# Shaping a minibinder against Listeria acylphosphatase

Our target is acylphosphatase from Listeria monocytogenes serotype 4b.

Target sequence: MARDTAILRVTGFVQGVGFRYTTKHVAYKYDISGTVKNLDDGSVEIHAIAEEENLNKFIDAIKKGPSPGCRIEHVYIYKGAPVEERKTFDIVY

Starting binder: DNEKLVEAAVEYVKFIKKYAKSEEELVDAVLSLFKYFIEQGLKYYGLMFMDKIDDILHELGYKLSDKDLDKVEKKIQ

Nothing here is measured: the structures and the effects on binding are all computed predictions.

## Helices 3 and 4 along the target's Arg20 to Tyr28

Round 1 puts Tyr44Trp, Asp54His and Asp66Glu into the starting binder, our reference until something beats it. Predicted binding is weaker. In the reference, binder Tyr44 rests on target Pro68, while binder Asp54 and Asp66 form salt bridges with target Arg20 and Lys24, respectively. Disturbing those charge pairs may be costly, but the variant cannot be placed reliably enough to tell.

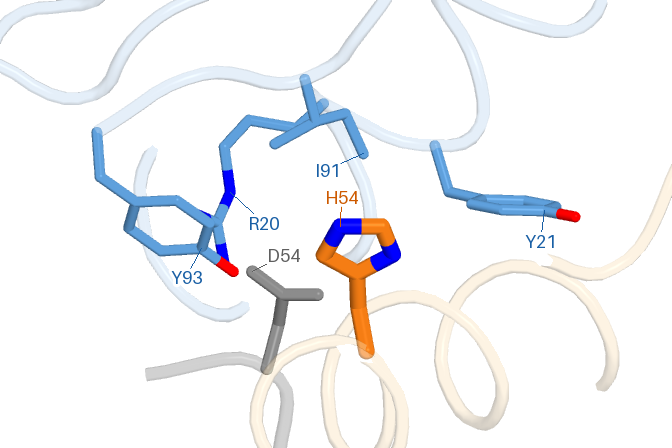
Asp54His, with the old side chain gray, the new one orange, and target Arg20, Tyr21, Ile91 and Tyr93 blue. Here and below, any dashes link polar atoms that lie close in one sampled model; the description keeps to bonds found in a majority of the models.

Round 2 tries Ala8Glu, Leu69Phe and Ile76Leu, which together are expected to hurt. Of the original residues, only Leu69, on helix 4, even grazes the target, at its Tyr21. With no dependable new structure, the contacts leave this loss unexplained.

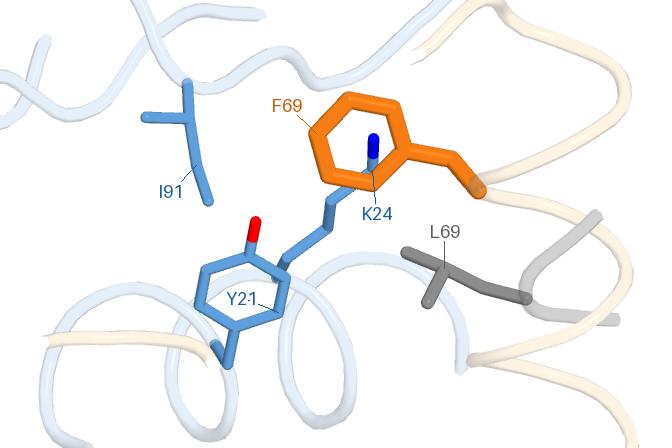
Leu69Phe beside target Tyr21, Lys24 and Ile91.

In round 3, the combination of Leu47Phe, Leu69Phe and Asp70Glu is expected to enhance affinity. On helix 3, binder Phe47 keeps leucine's contacts with target Tyr21 and His25 and adds Thr22. On helix 4, binder Phe69 reaches target His25, and binder Glu70 meets target Tyr28. Larger side chains plausibly cover this aromatic surface better, outweighing a lost salt bridge from binder Asp55 to target Arg20. All three mutations enter the reference.

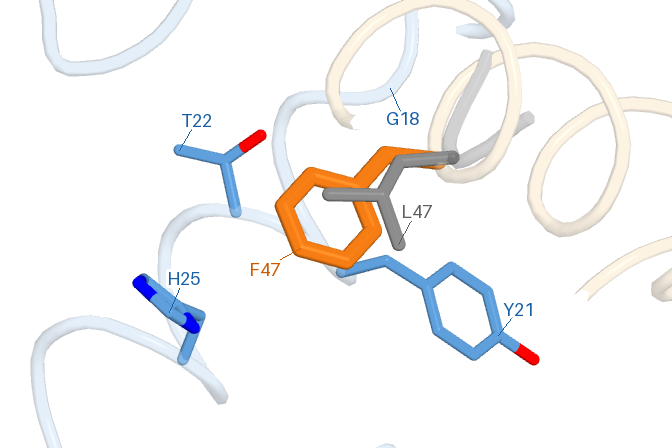
Leu47Phe among target Gly18, Tyr21, Thr22 and His25.

## Around the target's Arg20, Tyr21 and Lys24

Round 4 brings Phe47Asn, Met48Leu and Asp54Ala, and predicted binding is far weaker. The new arrangement is uncertain, so we reason from the old one. Asparagine offers much less nonpolar surface than the binder's Phe47, and alanine cannot reproduce the salt bridge from binder Asp54 to target Arg20, or its hydrogen bonds to target Tyr21 and Tyr93.

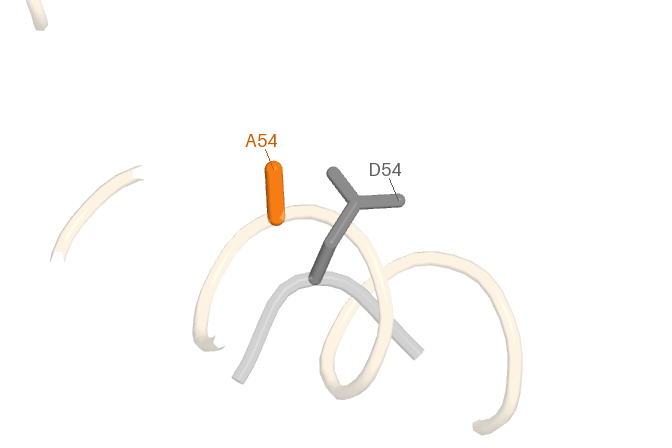
Asp54Ala, with the old binder laid onto the new pose and no target residue near enough to draw.

With Phe47Leu, Asp54Pro and Asp66Glu, round 5 is far inferior by the score, and yields no trustworthy complex. The binder again gives up an acid facing target Arg20. Proline also lacks the backbone hydrogen that a helix relies on, so it may distort helix 3, which carries much of the interface.

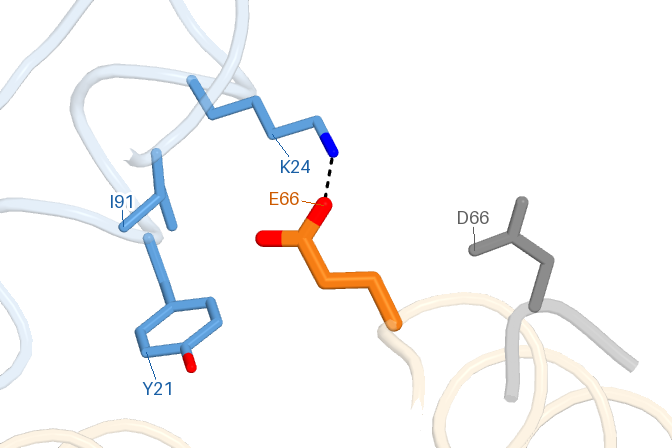
Asp66Glu near target Tyr21, Lys24 and Ile91, with the old binder overlaid on the new pose.

Round 6 combines Met50Trp, His58Leu and Asp66Val, a set expected to reduce affinity. In the reference, binder Met50 lies against target Tyr21, and binder His58 against target Tyr93. Tryptophan might crowd the first site, and valine has no charge to pair with target Lys24, though the new contacts are unresolved.

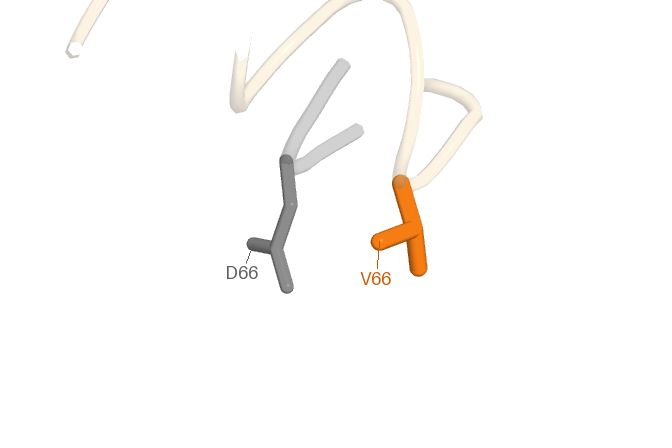
Asp66Val, with the old binder superposed on the new pose and no target residue within drawing range.

Phe47Ser, Asp66Asn and Glu70Tyr, in round 7, are expected to hurt greatly. Small, polar serine is probably a poor substitute for a ring spanning target Tyr21, Thr22 and His25, and asparagine removes the charge opposite target Lys24. The placement is too doubtful to say whether the new tyrosine meets target Tyr28.

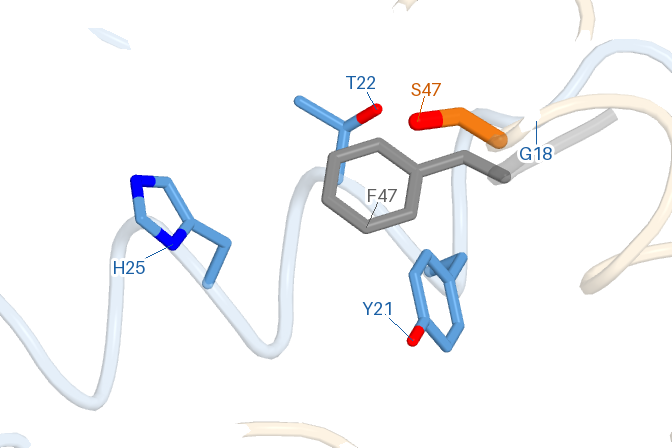
Phe47Ser with target Gly18, Tyr21, Thr22 and His25.

## The target's Gly16 loop and adjoining helix

Round 8 makes Phe47Leu, Met48Leu and Phe69Ser, and predicted binding is weaker. Both leucines keep their predecessors' partners, with binder Leu48 on target Val17, but serine lets go of target His25. Binder Tyr44 leaves target Thr22 and gains hydrogen bonds to target Val17, Ser67 and Gly69, while binder Asp51 loses target Gly16. Apparently the new bonds do not repay the losses.

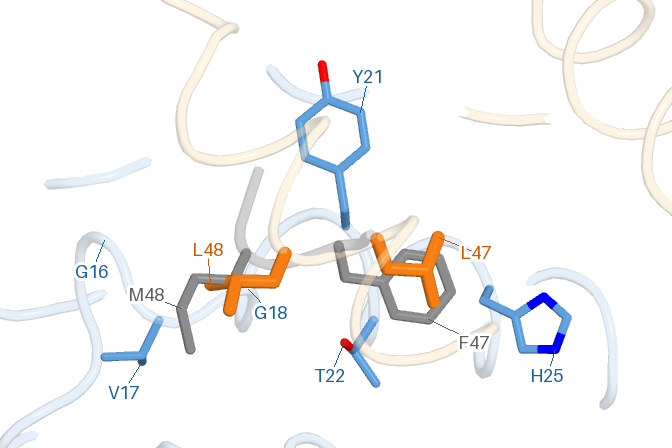
Phe47Leu and Met48Leu along target Gly16, Val17, Gly18, Tyr21, Thr22 and His25.

For round 9 we have Tyr44Trp, Asp51Tyr and His58Ile, expected to reduce affinity sharply. Consider what binder Asp51 does in the reference: it hydrogen-bonds to the backbone of target Gly16, Val17 and Gly18, and pairs with target Arg20. A compact carboxylate suits a loop's exposed backbone amides, and bulky, neutral tyrosine probably does not. With no reliable structure and other mutations present, that remains an inference.

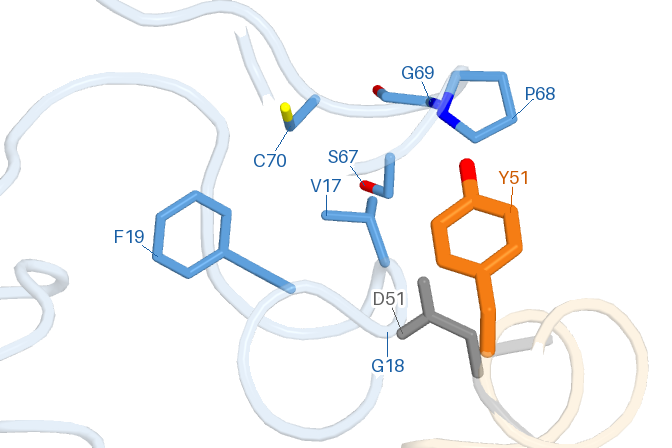
Asp51Tyr near target Val17 to Phe19 and Ser67 to Cys70, with the old binder laid onto the new pose.

Round 10 introduces Met48Leu, Asp66Glu and Phe69Asp, leaving predicted binding about the same. Binder Leu48 still covers target Val17. Binder residue 66 trades its salt bridge with target Lys24 for contact with target Thr88, while residue 69 of the binder leaves target His25 and takes over that bridge. The handover may explain the even result, although the new aspartate sits near the like charge of target Asp90. We keep the round 3 reference.

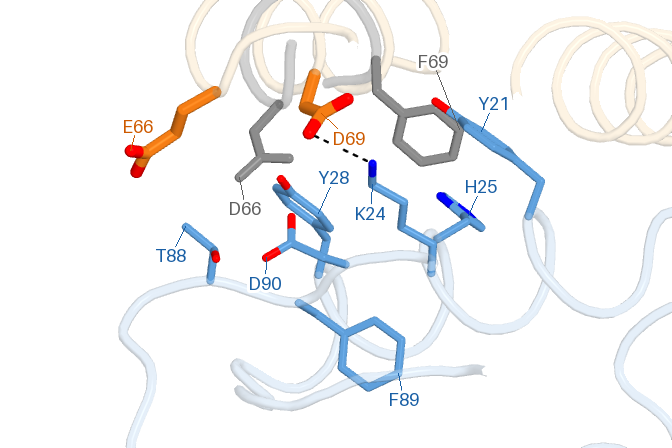
Phe69Asp and Asp66Glu with target Tyr21, Lys24, His25, Tyr28, Thr88, Phe89 and Asp90.

Round 11, with Phe47Leu, Leu60Ile and Phe69Asp, is far inferior by the score. Binder Leu60 has no lasting target contact to lose, but both phenylalanines touch target His25 in the reference. We have just seen Phe69Asp tolerated in other company, so removing both rings may matter, or isoleucine may unsettle helix 3. The modelled complex is too uncertain to decide.

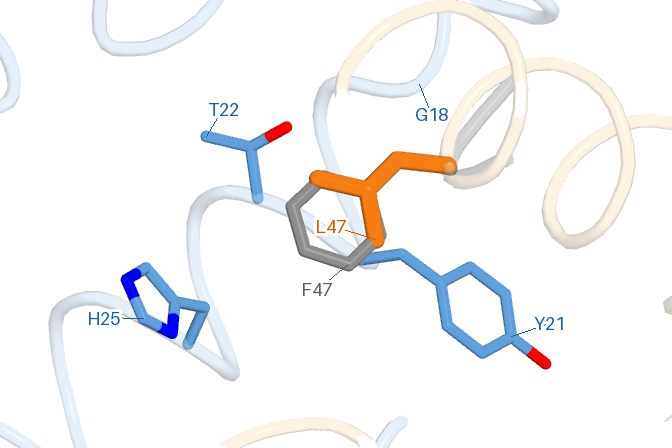
Phe47Leu facing target Gly18, Tyr21, Thr22 and His25.

Lys52His, His58Thr and Asp66Leu make up round 12, and predicted binding is much weaker. The original residues supply, in order, a hydrogen bond to the target's Gly16 backbone, packing against its Tyr93, and the salt bridge to its Lys24. No clear binding mode emerges, perhaps because these separate footholds change at once.

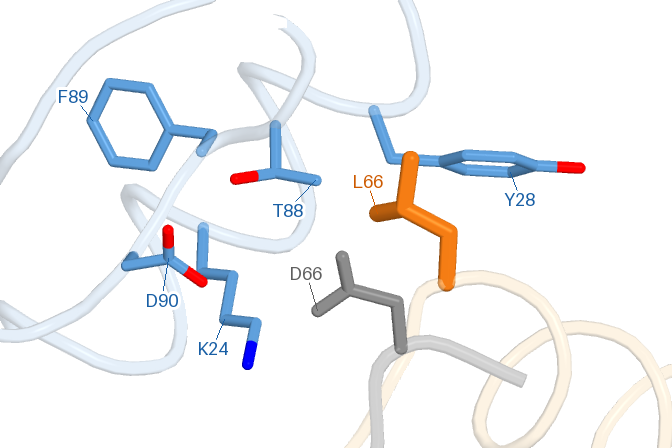
Asp66Leu near target Lys24, Tyr28, Thr88, Phe89 and Asp90.

## The target's C-terminal end

Round 13 applies Tyr44Trp, Asp54His and Ile56Val, and is slightly superior by the score. Binder Trp44 lies against target Ser67 and Pro68. Binder His54 gives up the salt bridge to target Arg20, instead nestling against target Tyr21 and Ile91 and hydrogen-bonding through its backbone to target Tyr93. Binder Val56 stays off the interface, while binder Asp51 shifts hydrogen bonds from the backbone of target Gly16 and Val17 to that of Arg20 and Tyr21.

Packing may thus compensate for a lost charge pair. Notice that Tyr44Trp and Asp54His also appear in round 1, so their surroundings seem to matter. This variant becomes the reference.

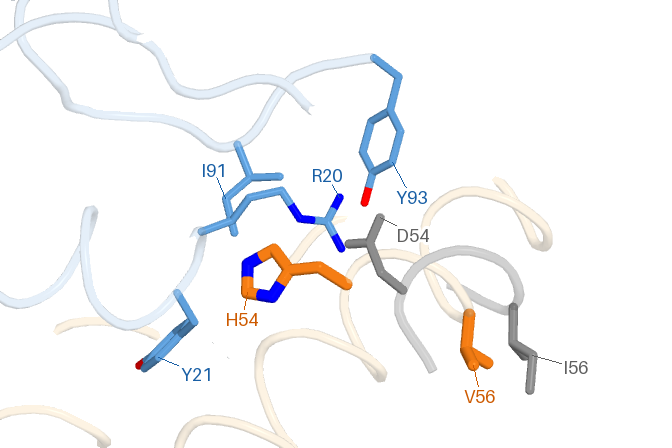
Asp54His and Ile56Val with target Arg20, Tyr21, Ile91 and Tyr93.

In round 14, Ala29Val, Met48Leu and His54Asp are expected to reduce affinity substantially. Binder Val29 does not engage the target, and binder Leu48 keeps target Val17. The restored aspartate regains its bridge to target Arg20 but loses target Ile91, and binder Asp51 swings back toward target Gly16. That reversal is a plausible cause, though the contacts hardly explain so large a drop.

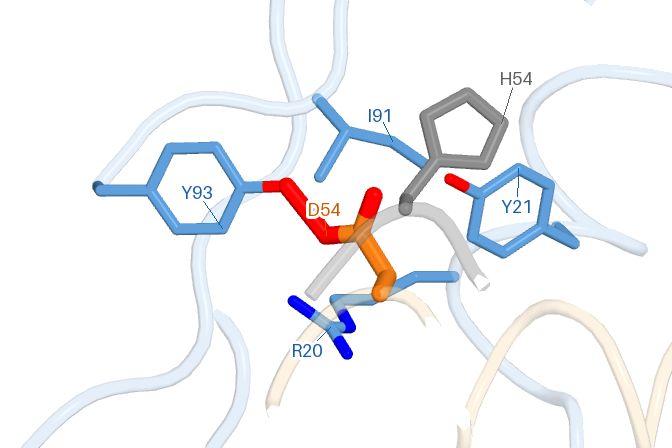
His54Asp among target Arg20, Tyr21, Ile91 and Tyr93.

## The target's His25 and the margins of the interface

Round 15 tests Tyr36Ile, Lys67Glu and Ile76Leu, and predicted binding is essentially unchanged. Binder positions 36 and 67 have no persistent target partner before or after, and binder Leu76 only brushes target His25, where isoleucine packs more closely. That contact seems to matter little. The reference stays.

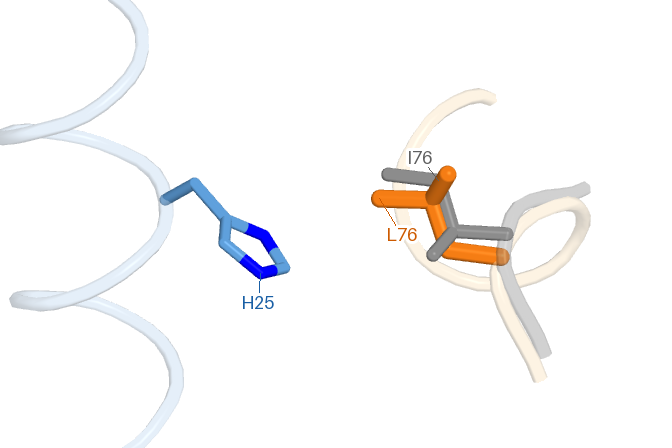
Ile76Leu beside target His25.

Phe47Leu, Lys74Glu and Lys75Ile, in round 16, are expected neither to help nor to hurt. Binder Leu47 retains only target Tyr21, and the helix 4 mutations remain clear of the target. Meanwhile, binder His54 moves its packing from target Tyr21 to Tyr93 and gains a hydrogen bond there, possibly compensating. Leucine can evidently serve in this setting, but we carry nothing forward.

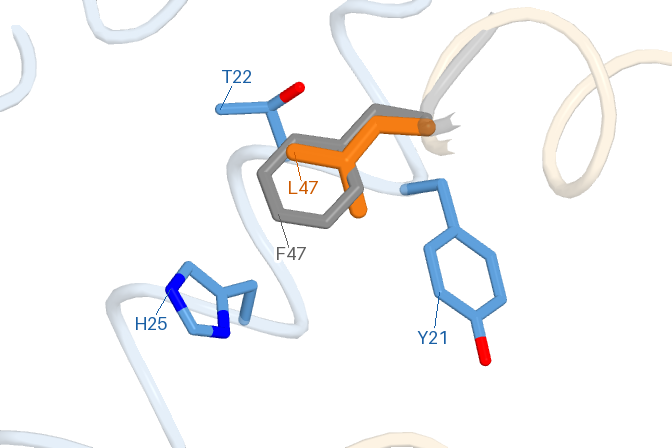
Phe47Leu with target Tyr21, Thr22 and His25.

Round 17 joins Ala29Val, Phe34His and Met48Leu, and predicted binding is stronger. Binder positions 29 and 34, on helix 2, make no stable target contact, and leucine sits on target Val17 just as methionine does. The contacts therefore do not explain the gain, which might arise within the binder's fold. Round 14 shares Ala29Val and Met48Leu, so the contrast points to keeping His54, adding His34, or both. We take this as the reference.

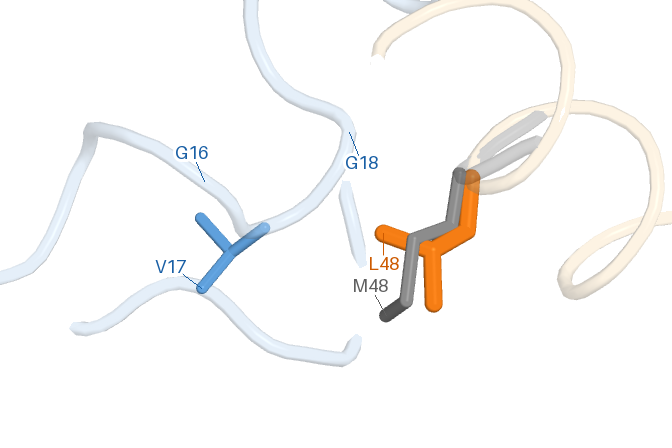
Met48Leu next to target Gly16, Val17 and Gly18.

Round 18 makes Lys43Leu, Phe47His and Lys52Tyr, which are expected to hurt severely. In the reference, the binder's Lys43 and Lys52 only skim target His25 and Gly16, respectively, whereas its Phe47 spans target Tyr21, Thr22 and His25. A more polar ring may suit that patch poorly, or tyrosine may crowd the loop, but we have no credible structure to check. The reference stands.

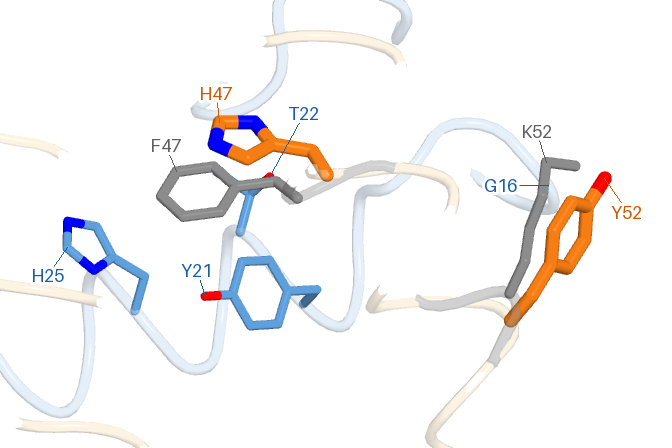
Phe47His and Lys52Tyr with target Gly16, Tyr21, Thr22 and His25.

## The whole interface

The best design comes from round 17 and also carries the mutations of rounds 3 and 13. Its predicted binding is far stronger than the starting binder's, with moderate confidence in the modelled interface.

Final binder: DNEKLVEAAVEYVKFIKKYAKSEEELVDVVLSLHKYFIEQGLKWYGFLFMDKIHDVLHELGYKLSDKDFEKVEKKIQ

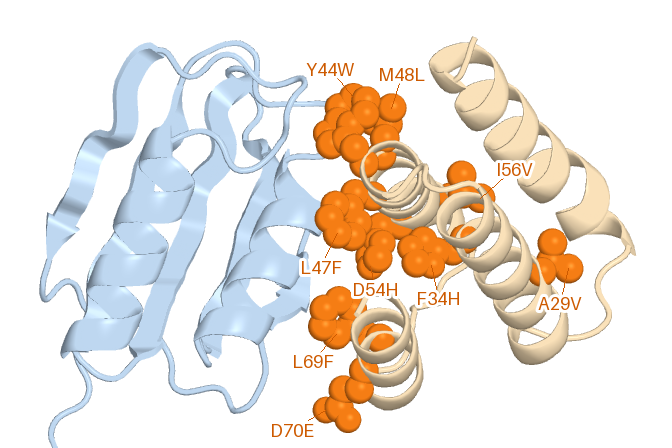
The final complex, with the target pale blue, the binder pale orange, and side chains that differ from the start as orange spheres.

So what does this target want? The predictions favor a hydrophobic face on helix 3: phenylalanine at binder position 47 across target Tyr21, Thr22 and His25, methionine at 50 on target Tyr21, leucine or methionine at 48 on target Val17, and an aromatic residue at 44 on target Pro68. They favor small acids at binder positions 51 and 55 for target Arg20 and, in the later designs, histidine at 54 against target Tyr21 and Ile91, with binder His58 on target Tyr93. On helix 4, the binder's Phe69, Glu70 and Glu73 together cover target Tyr21, Lys24, His25 and Tyr28.

The predictions disfavor variants with a polar residue at binder position 47, tyrosine at 51, alanine or proline at 54, or no acid at 66. Those mutations all arrive with others, so treat them as cautions. Overall, the favored binder packs nonpolar and aromatic side chains along the target's helix and holds a compact acid where its glycine-rich loop meets Arg20.